Scientist: Which surface of the target does the binder cover?

Colleague: The target is a PqqD family protein from unclassified Theionarchaea. The binder, a nanobody, covers a strand, a short loop and the neighboring helices, using mainly CDR2 and CDR3. All structures and binding outcomes here are computed predictions, not experimental measurements.

Scientist: I'll number each chain sequentially, without an antibody scheme. The target is: MNVSDTDVFKALTELIVMSEEEDGIYLYNFNTGREYTTNNTGKEILELCGDKTVREIAEIMAERHEGDFDFVLQDVKNFFEMVLEAGFVEKGDTE

The starting nanobody is: QVQLVESGGGLVQAGGSLRLSCTASGRTSSIKSMAWFRQAPGKERDRVSAIEWVFEFKWYHDSVKGRFTISRDNAKNTVYLQMNSLKPEDTAVYYCAASRNPNPEPPEGYDYWGQGTQVTVSS

Folding the sequences together gives this model.
Amino acid sequence: MNVSDTDVFKALTELIVMSEEEDGIYLYNFNTGREYTTNNTGKEILELCGDKTVREIAEIMAERHEGDFDFVLQDVKNFFEMVLEAGFVEKGDTE
Amino acid sequence: QVQLVESGGGLVQAGGSLRLSCTASGRTSSIKSMAWFRQAPGKERDRVSAIEWVFEFKWYHDSVKGRFTISRDNAKNTVYLQMNSLKPEDTAVYYCAASRNPNPEPPEGYDYWGQGTQVTVSS
């Protein structure tokens, strides 16, 4: 599965549990039994998704964390590849 | 050119705990994930736990969930495996592995391997 700059992702809220943890967020998918925990940076990306493109999220994250945009963009793409593959998000409508 | 050095193995009674450490050195900027594998005599090398480097996505084999915890020291290029409530069936050589892929296929997707550390759990 490929993630592009213009993709918008939404959490599969009807199929998953998302539970805030002290150091991030816990994710569980009822259909697959897949279970992940991610850190506060991953939690932040999940909070930003739903109505923003991958590129917009990367712009926000690079500014907040004073990071190189191209590296941050690749990290955000890798993030969505993992959560898409694990069944925690789906592609939404392009914005 | 990444070197992985494990430590923390040893002999422990059933129900006890051990903490394994794995420190990476060399071209560590290429590392995107790390994992612990184990291999008991006559068995295949199995992935026990893994951690993705940036977002710290963590994975555990079903046989260790709730007992083992993988973690990372942000300052040290080091991952840990805290092993609690140890059982004799946890006896194995534990290997640290690292990958340039954030979600590698085990074991073939792991590019670098340590020499292993023995964990022995006596009844």

What happens with the binder edits Phe55→Asn and Phe57→Tyr in CDR2, plus Pro102→Phe in CDR3?

Colleague: They are expected to reduce affinity. Originally, Phe55 packs against the target's Thr41, Ile45, Asp75 and Phe79, while its backbone hydrogen-bonds to Thr38 and Asn39. Phe57 lies against the target's Tyr36, Thr38, Phe79, Met82 and Val83, and Pro102 meets target Asn78. The variant has no reliable placement. Lost hydrophobic packing may contribute, but the edits can't be separated.

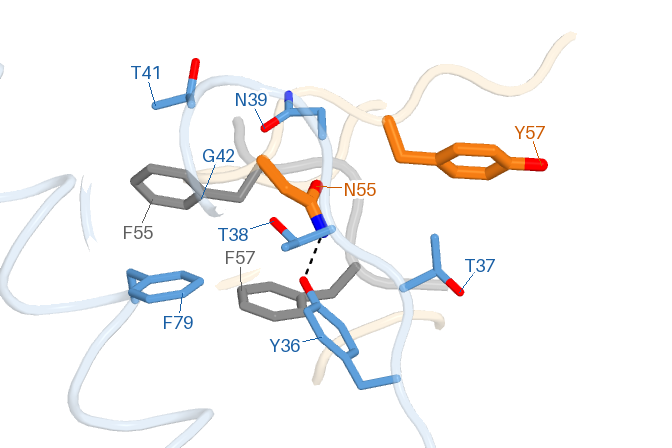
Phe55→Asn and Phe57→Tyr near target Tyr36, Thr38 and Phe79, with old side chains gray, new ones orange and target residues blue. The close-ups each come from a single predicted structure, whose polar contacts are dashed; a bond that most other predictions lack is treated as absent in the text.

Scientist: How about Phe55→Trp, Glu56→Asp and Phe57→Pro?

Colleague: This combination is expected to reduce affinity, and its docking is uncertain. It replaces both phenyl rings and shortens Glu56, which rests against target Asn39. Proline also restricts the backbone, which might distort this stretch of CDR2.

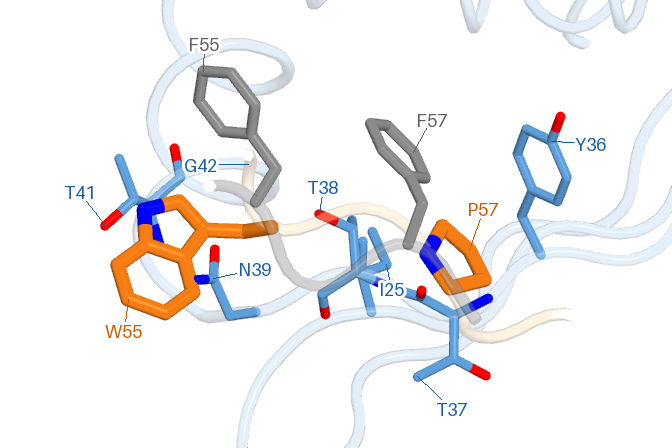
Phe55→Trp and Phe57→Pro, superimposed on the earlier pose, near target Tyr36, Thr38 and Asn39.

Scientist: And Phe55→Leu alone?

Colleague: Affinity is expected to fall, with no dependable binding arrangement. Leucine is still hydrophobic, so the site by target Ile45 and Phe79 seems to need more than that, perhaps a broad, flat ring.

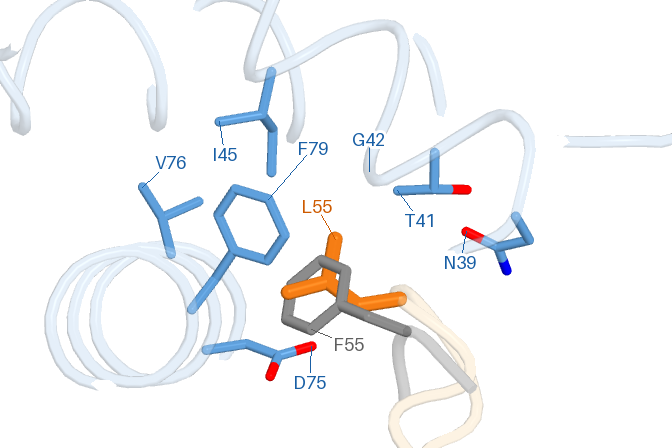
Phe55→Leu near target Thr41, Ile45 and Phe79.

Scientist: What does Phe55→Tyr do?

Colleague: It is expected to leave affinity about unchanged. Tyrosine preserves the ring's contacts, reaches target Gly42 and hydrogen-bonds to the target backbone at Asp75 and Val76. Those bonds may only repay the cost of taking a hydroxyl out of water. The starting design remains the current lead.

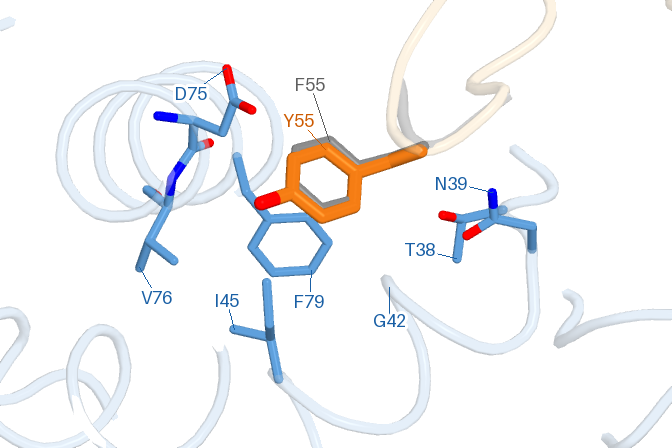
Phe55→Tyr near target Gly42, Asp75 and Val76.

Scientist: What about Phe55→Asp?

Colleague: Lower affinity is expected, and the binder finds no convincing position. A small, charged group would probably be a poor substitute for the ring, among hydrophobic residues and beside the target's negative Asp75.

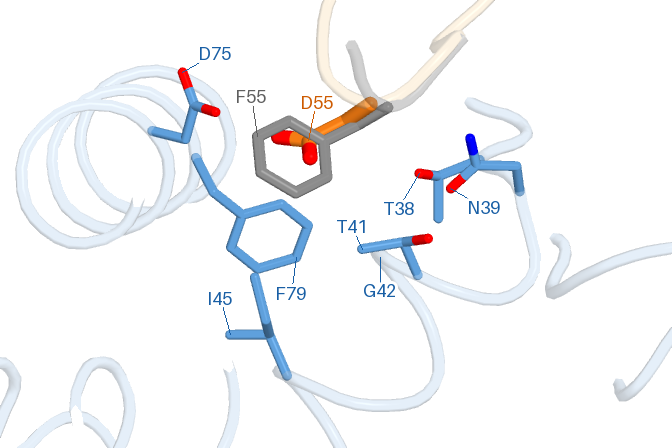
Phe55→Asp, superimposed on the earlier pose, near target Ile45, Asp75 and Phe79.

Scientist: How does Phe57→Trp fare?

Colleague: That edit is expected to reduce affinity. No trustworthy pose emerges, so I can only infer that the larger indole crowds the space phenylalanine occupies between target Tyr36, Phe79 and Met82.

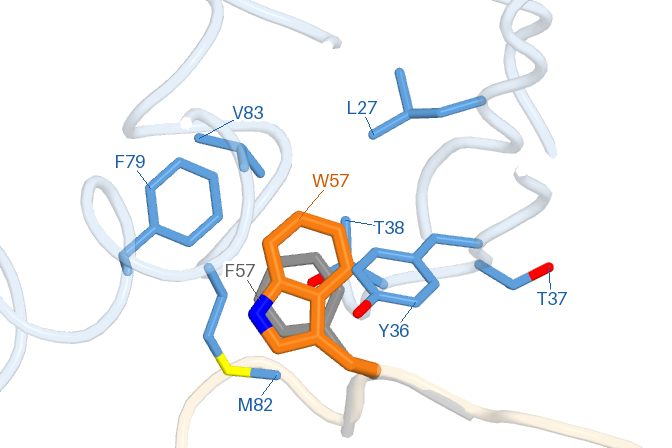
Phe57→Trp, superimposed on the earlier pose, near target Tyr36, Phe79 and Met82.

Scientist: Suppose we combine Glu52→Asp, Phe55→Asn and Phe57→Trp?

Colleague: The expected result is reduced affinity, without a settled pose. Glu52 originally packs against target Met82, which a shorter aspartate might miss. Trp57 is unfavorable by itself, though, so this says little about the other edits.

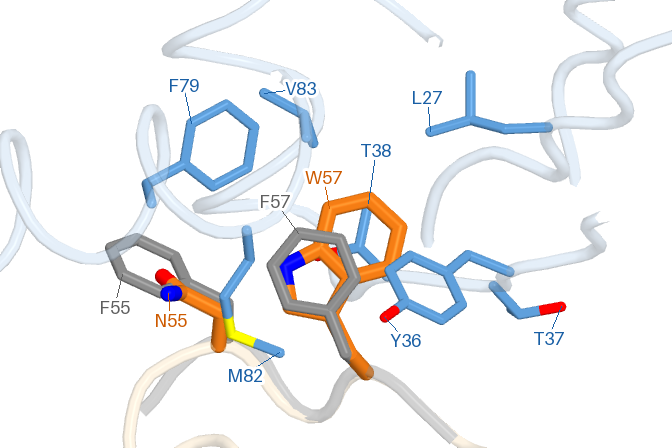
Phe55→Asn and Phe57→Trp, superimposed on the earlier pose, near target Tyr36, Thr38 and Phe79.

Scientist: What about Asn103→Gln in CDR3?

Colleague: Little change in affinity is expected. Both amides lie against target Met82, so the extra length apparently adds nothing useful. The current lead stays.

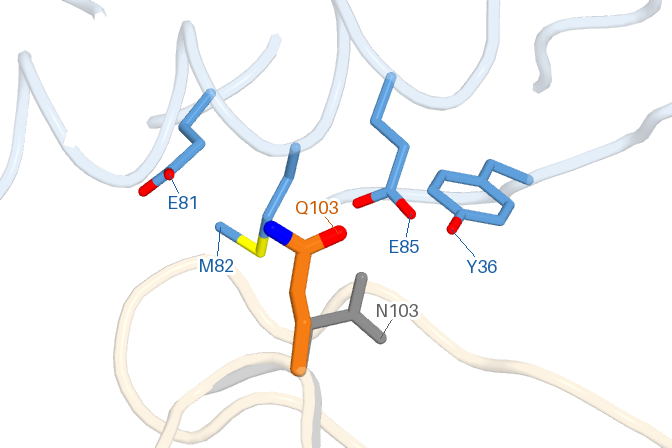
Asn103→Gln near target Met82 and Glu85.

Scientist: And Phe57→Val with Glu105→Phe in CDR3?

Colleague: Together they are expected to enhance affinity greatly. Val57 keeps contact with target Tyr36, Phe79 and Met82 but gives up Thr38 and Val83. Glu105 had no persistent contact, whereas Phe105 grazes target Arg34 and Tyr36. The binder's Pro104 also gains packing against Met82. A smaller residue at 57 may let CDR3 settle closer, although neither edit is isolated. This becomes the current lead.

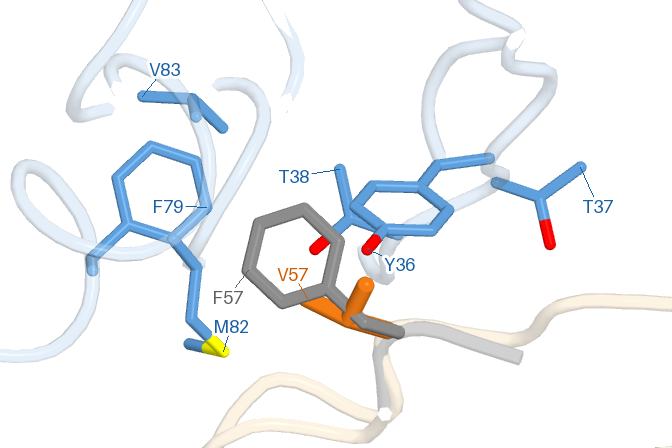
Phe57→Val near target Tyr36, Phe79 and Met82.

Scientist: From there, what do Phe55→Trp, Glu56→Val and Pro102→Arg do?

Colleague: A large drop in affinity is expected. The edits replace the phenyl ring and the residues touching target Asn39 and Asn78, leaving no credible pose. Tryptophan may be too bulky at 55, but it appears only alongside other edits.

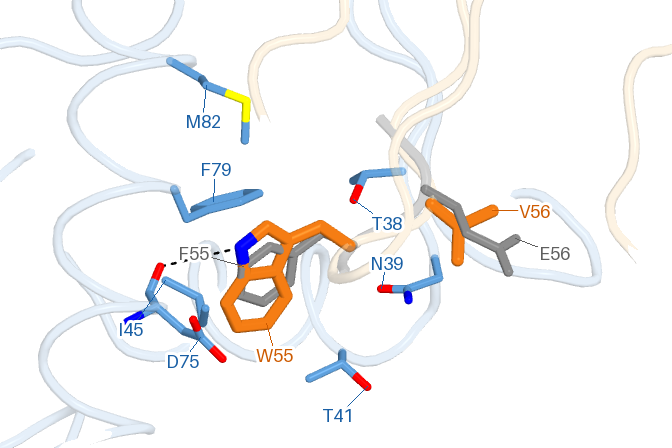
Phe55→Trp and Glu56→Val near target Asn39, Ile45 and Phe79.

Scientist: How about Val54→Thr and Lys58→Ile in CDR2, with Arg100→Leu in CDR3?

Colleague: These are expected to enhance affinity, and they carry forward. Thr54 still packs against target Asp75 but loses valine's backbone hydrogen bond to Asn39. Ile58 retains the backbone pairing with target Thr37, and position 100 has no lasting contact before or after. Phe105 now packs against target Tyr36, while Val57 loses target Phe79. Beta-branched isoleucine may favor the extended shape needed for strand pairing, but no single edit can take the credit.

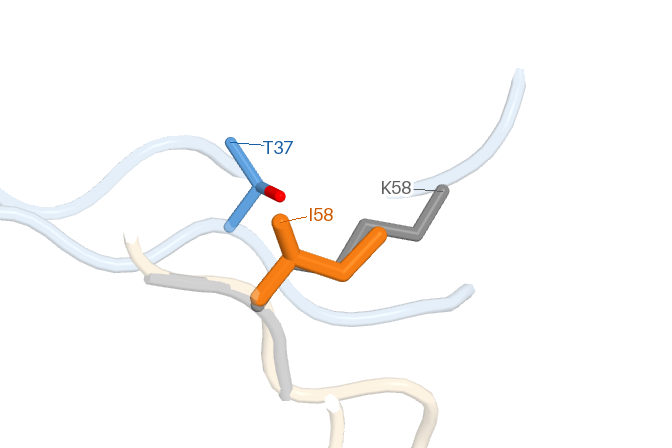
Lys58→Ile beside target Thr37.

Scientist: Then what does Ile58→Gln do?

Colleague: It is expected to reduce affinity sharply. Yet the backbone pairing survives, glutamine adds a hydrogen bond to target Thr37, Thr54 bonds to target Asn39, and Phe55 reaches target Gly42. These contacts don't explain the loss. Perhaps isoleucine's shape and hydrophobicity matter more than an extra polar bond.

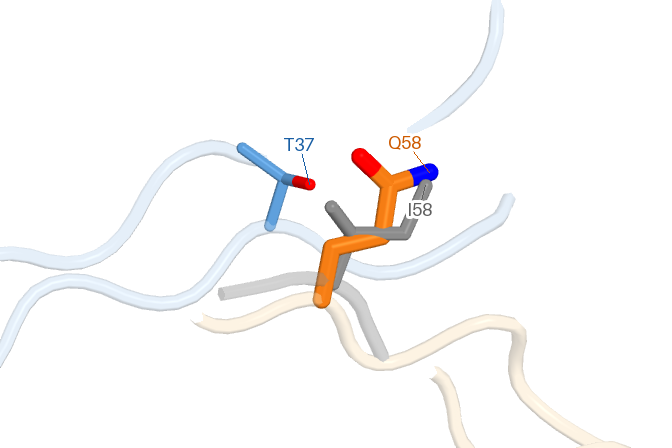
Ile58→Gln beside target Thr37.

Scientist: What happens with Trp53→Leu in CDR2?

Colleague: Higher affinity is expected, making this the current lead. Neither residue touches the target consistently, but Val57 regains its packing against target Phe79. The effect may be indirect, with less bulk letting the loop sit differently.

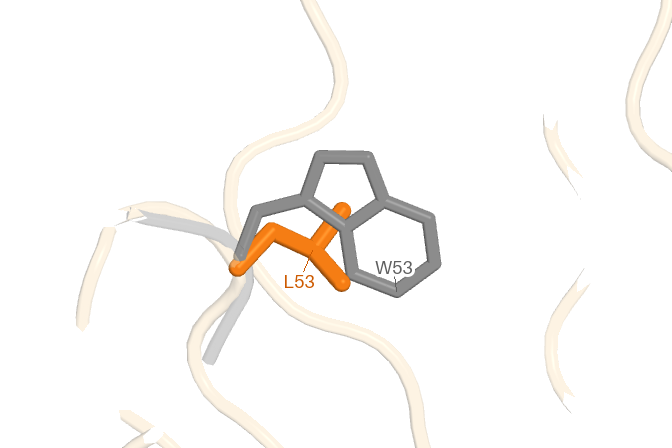
Trp53→Leu, with no target residue close enough to draw.

Scientist: And Ile58→Thr with Asn103→Phe?

Colleague: That pair is expected to reduce affinity substantially, and its placement is unresolved. In the current lead, Ile58 pairs with target Thr37, while Asn103 touches target Met82 and hydrogen-bonds to Glu85. Phenylalanine's side chain cannot make that bond, and threonine keeps the branching but is more polar. Either edit could be responsible.

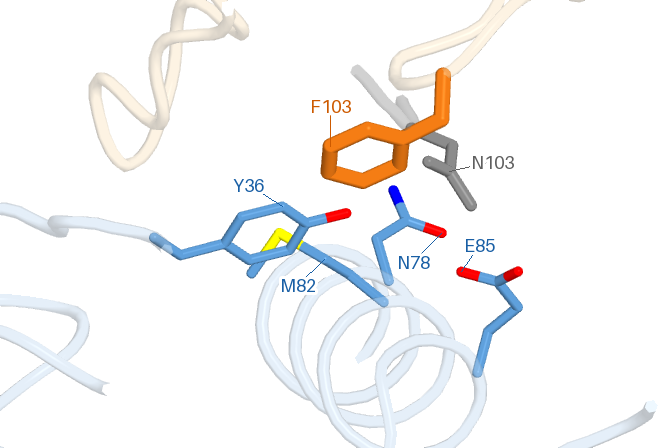
Asn103→Phe near target Met82 and Glu85.

Scientist: What about Ser33→Ala in CDR1?

Colleague: The edit is expected to enhance affinity and joins the current lead. Neither serine nor alanine makes a stable target contact, so the interface offers no explanation. Removing the hydroxyl might improve packing within the nanobody.

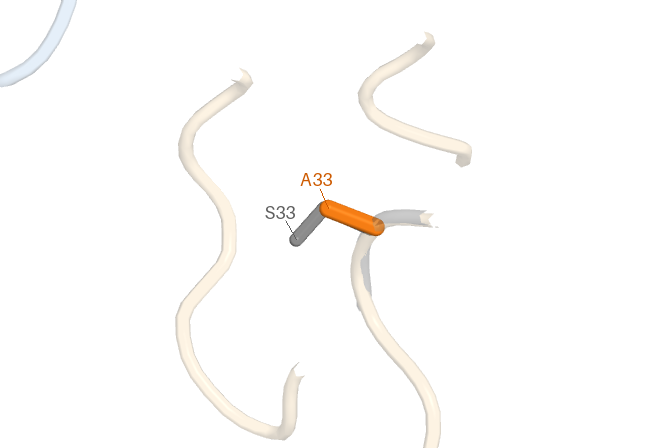
Ser33→Ala, with no target residue close enough to draw.

Scientist: How does Phe55→Tyr fare in this background?

Colleague: Here it is expected to reduce affinity markedly. Tyrosine keeps the ring's packing and reaches target Gly42, but its earlier hydrogen bonds to Asp75 and Val76 are absent. One backbone bond to target Asn39 disappears, Asn103 loses target Met82, and Phe105 loses target Tyr36. The hydroxyl may now shift the binder without compensation, so an edit tolerated in one background can be costly in another.

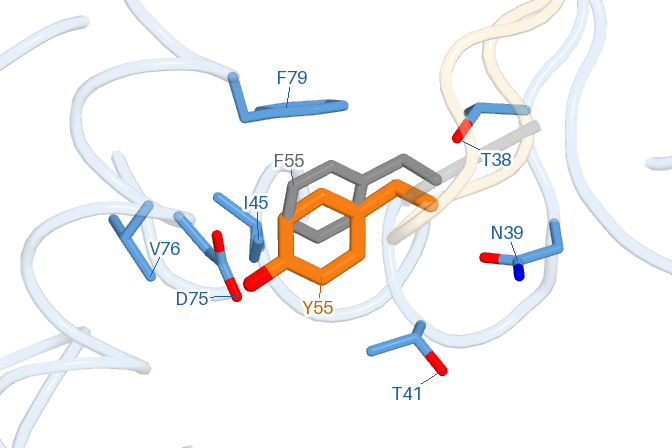
Phe55→Tyr near target Asp75, Val76 and Phe79.

Scientist: Which design comes out best overall?

Colleague: The one carrying Ser33→Ala, Trp53→Leu, Val54→Thr, Phe57→Val, Lys58→Ile, Arg100→Leu and Glu105→Phe. It is expected to enhance affinity greatly over the start, and its interface is confidently predicted. Its sequence is: QVQLVESGGGLVQAGGSLRLSCTASGRTSSIKAMAWFRQAPGKERDRVSAIELTFEVIWYHDSVKGRFTISRDNAKNTVYLQMNSLKPEDTAVYYCAASLNPNPFPPEGYDYWGQGTQVTVSS

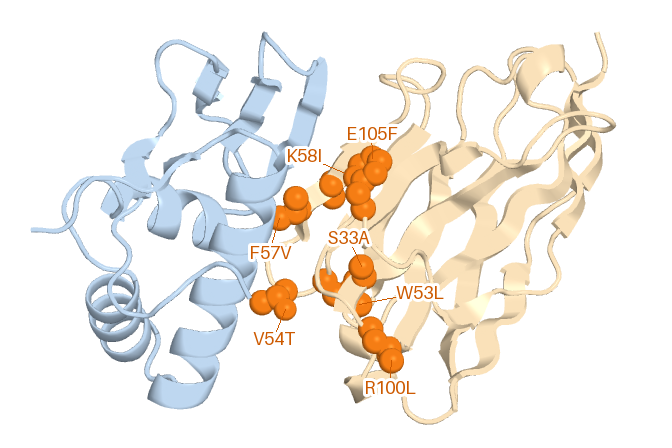
The final complex, with the target pale blue, the binder pale orange and side chains that differ from the start as orange spheres.

Scientist: So what does this target want from a binder?

Colleague: The predictions favor phenylalanine at binder position 55, against target Ile45 and Phe79, with CDR2's backbone bonded to target Thr37, Thr38 and Asn39. They favor isoleucine at 58 and, as a pair, compact valine at 57 and phenylalanine at 105, both meeting target Tyr36. Binder Pro102, Asn103 and Pro104 cover target Asn78, Met82 and Glu85, with the amide supplying a hydrogen bond. At the edge, framework Lys65 forms a salt bridge with target Glu35, although binder Asp62 puts a like charge near that glutamate. Away from the contacts, the smaller Leu53 and Ala33 are preferred.

The predictions argue against leucine, aspartate or, in the improved background, tyrosine at 55, tryptophan at 57 and glutamine at 58. Extra hydrogen bonds alone do not bring higher predicted affinity on this surface.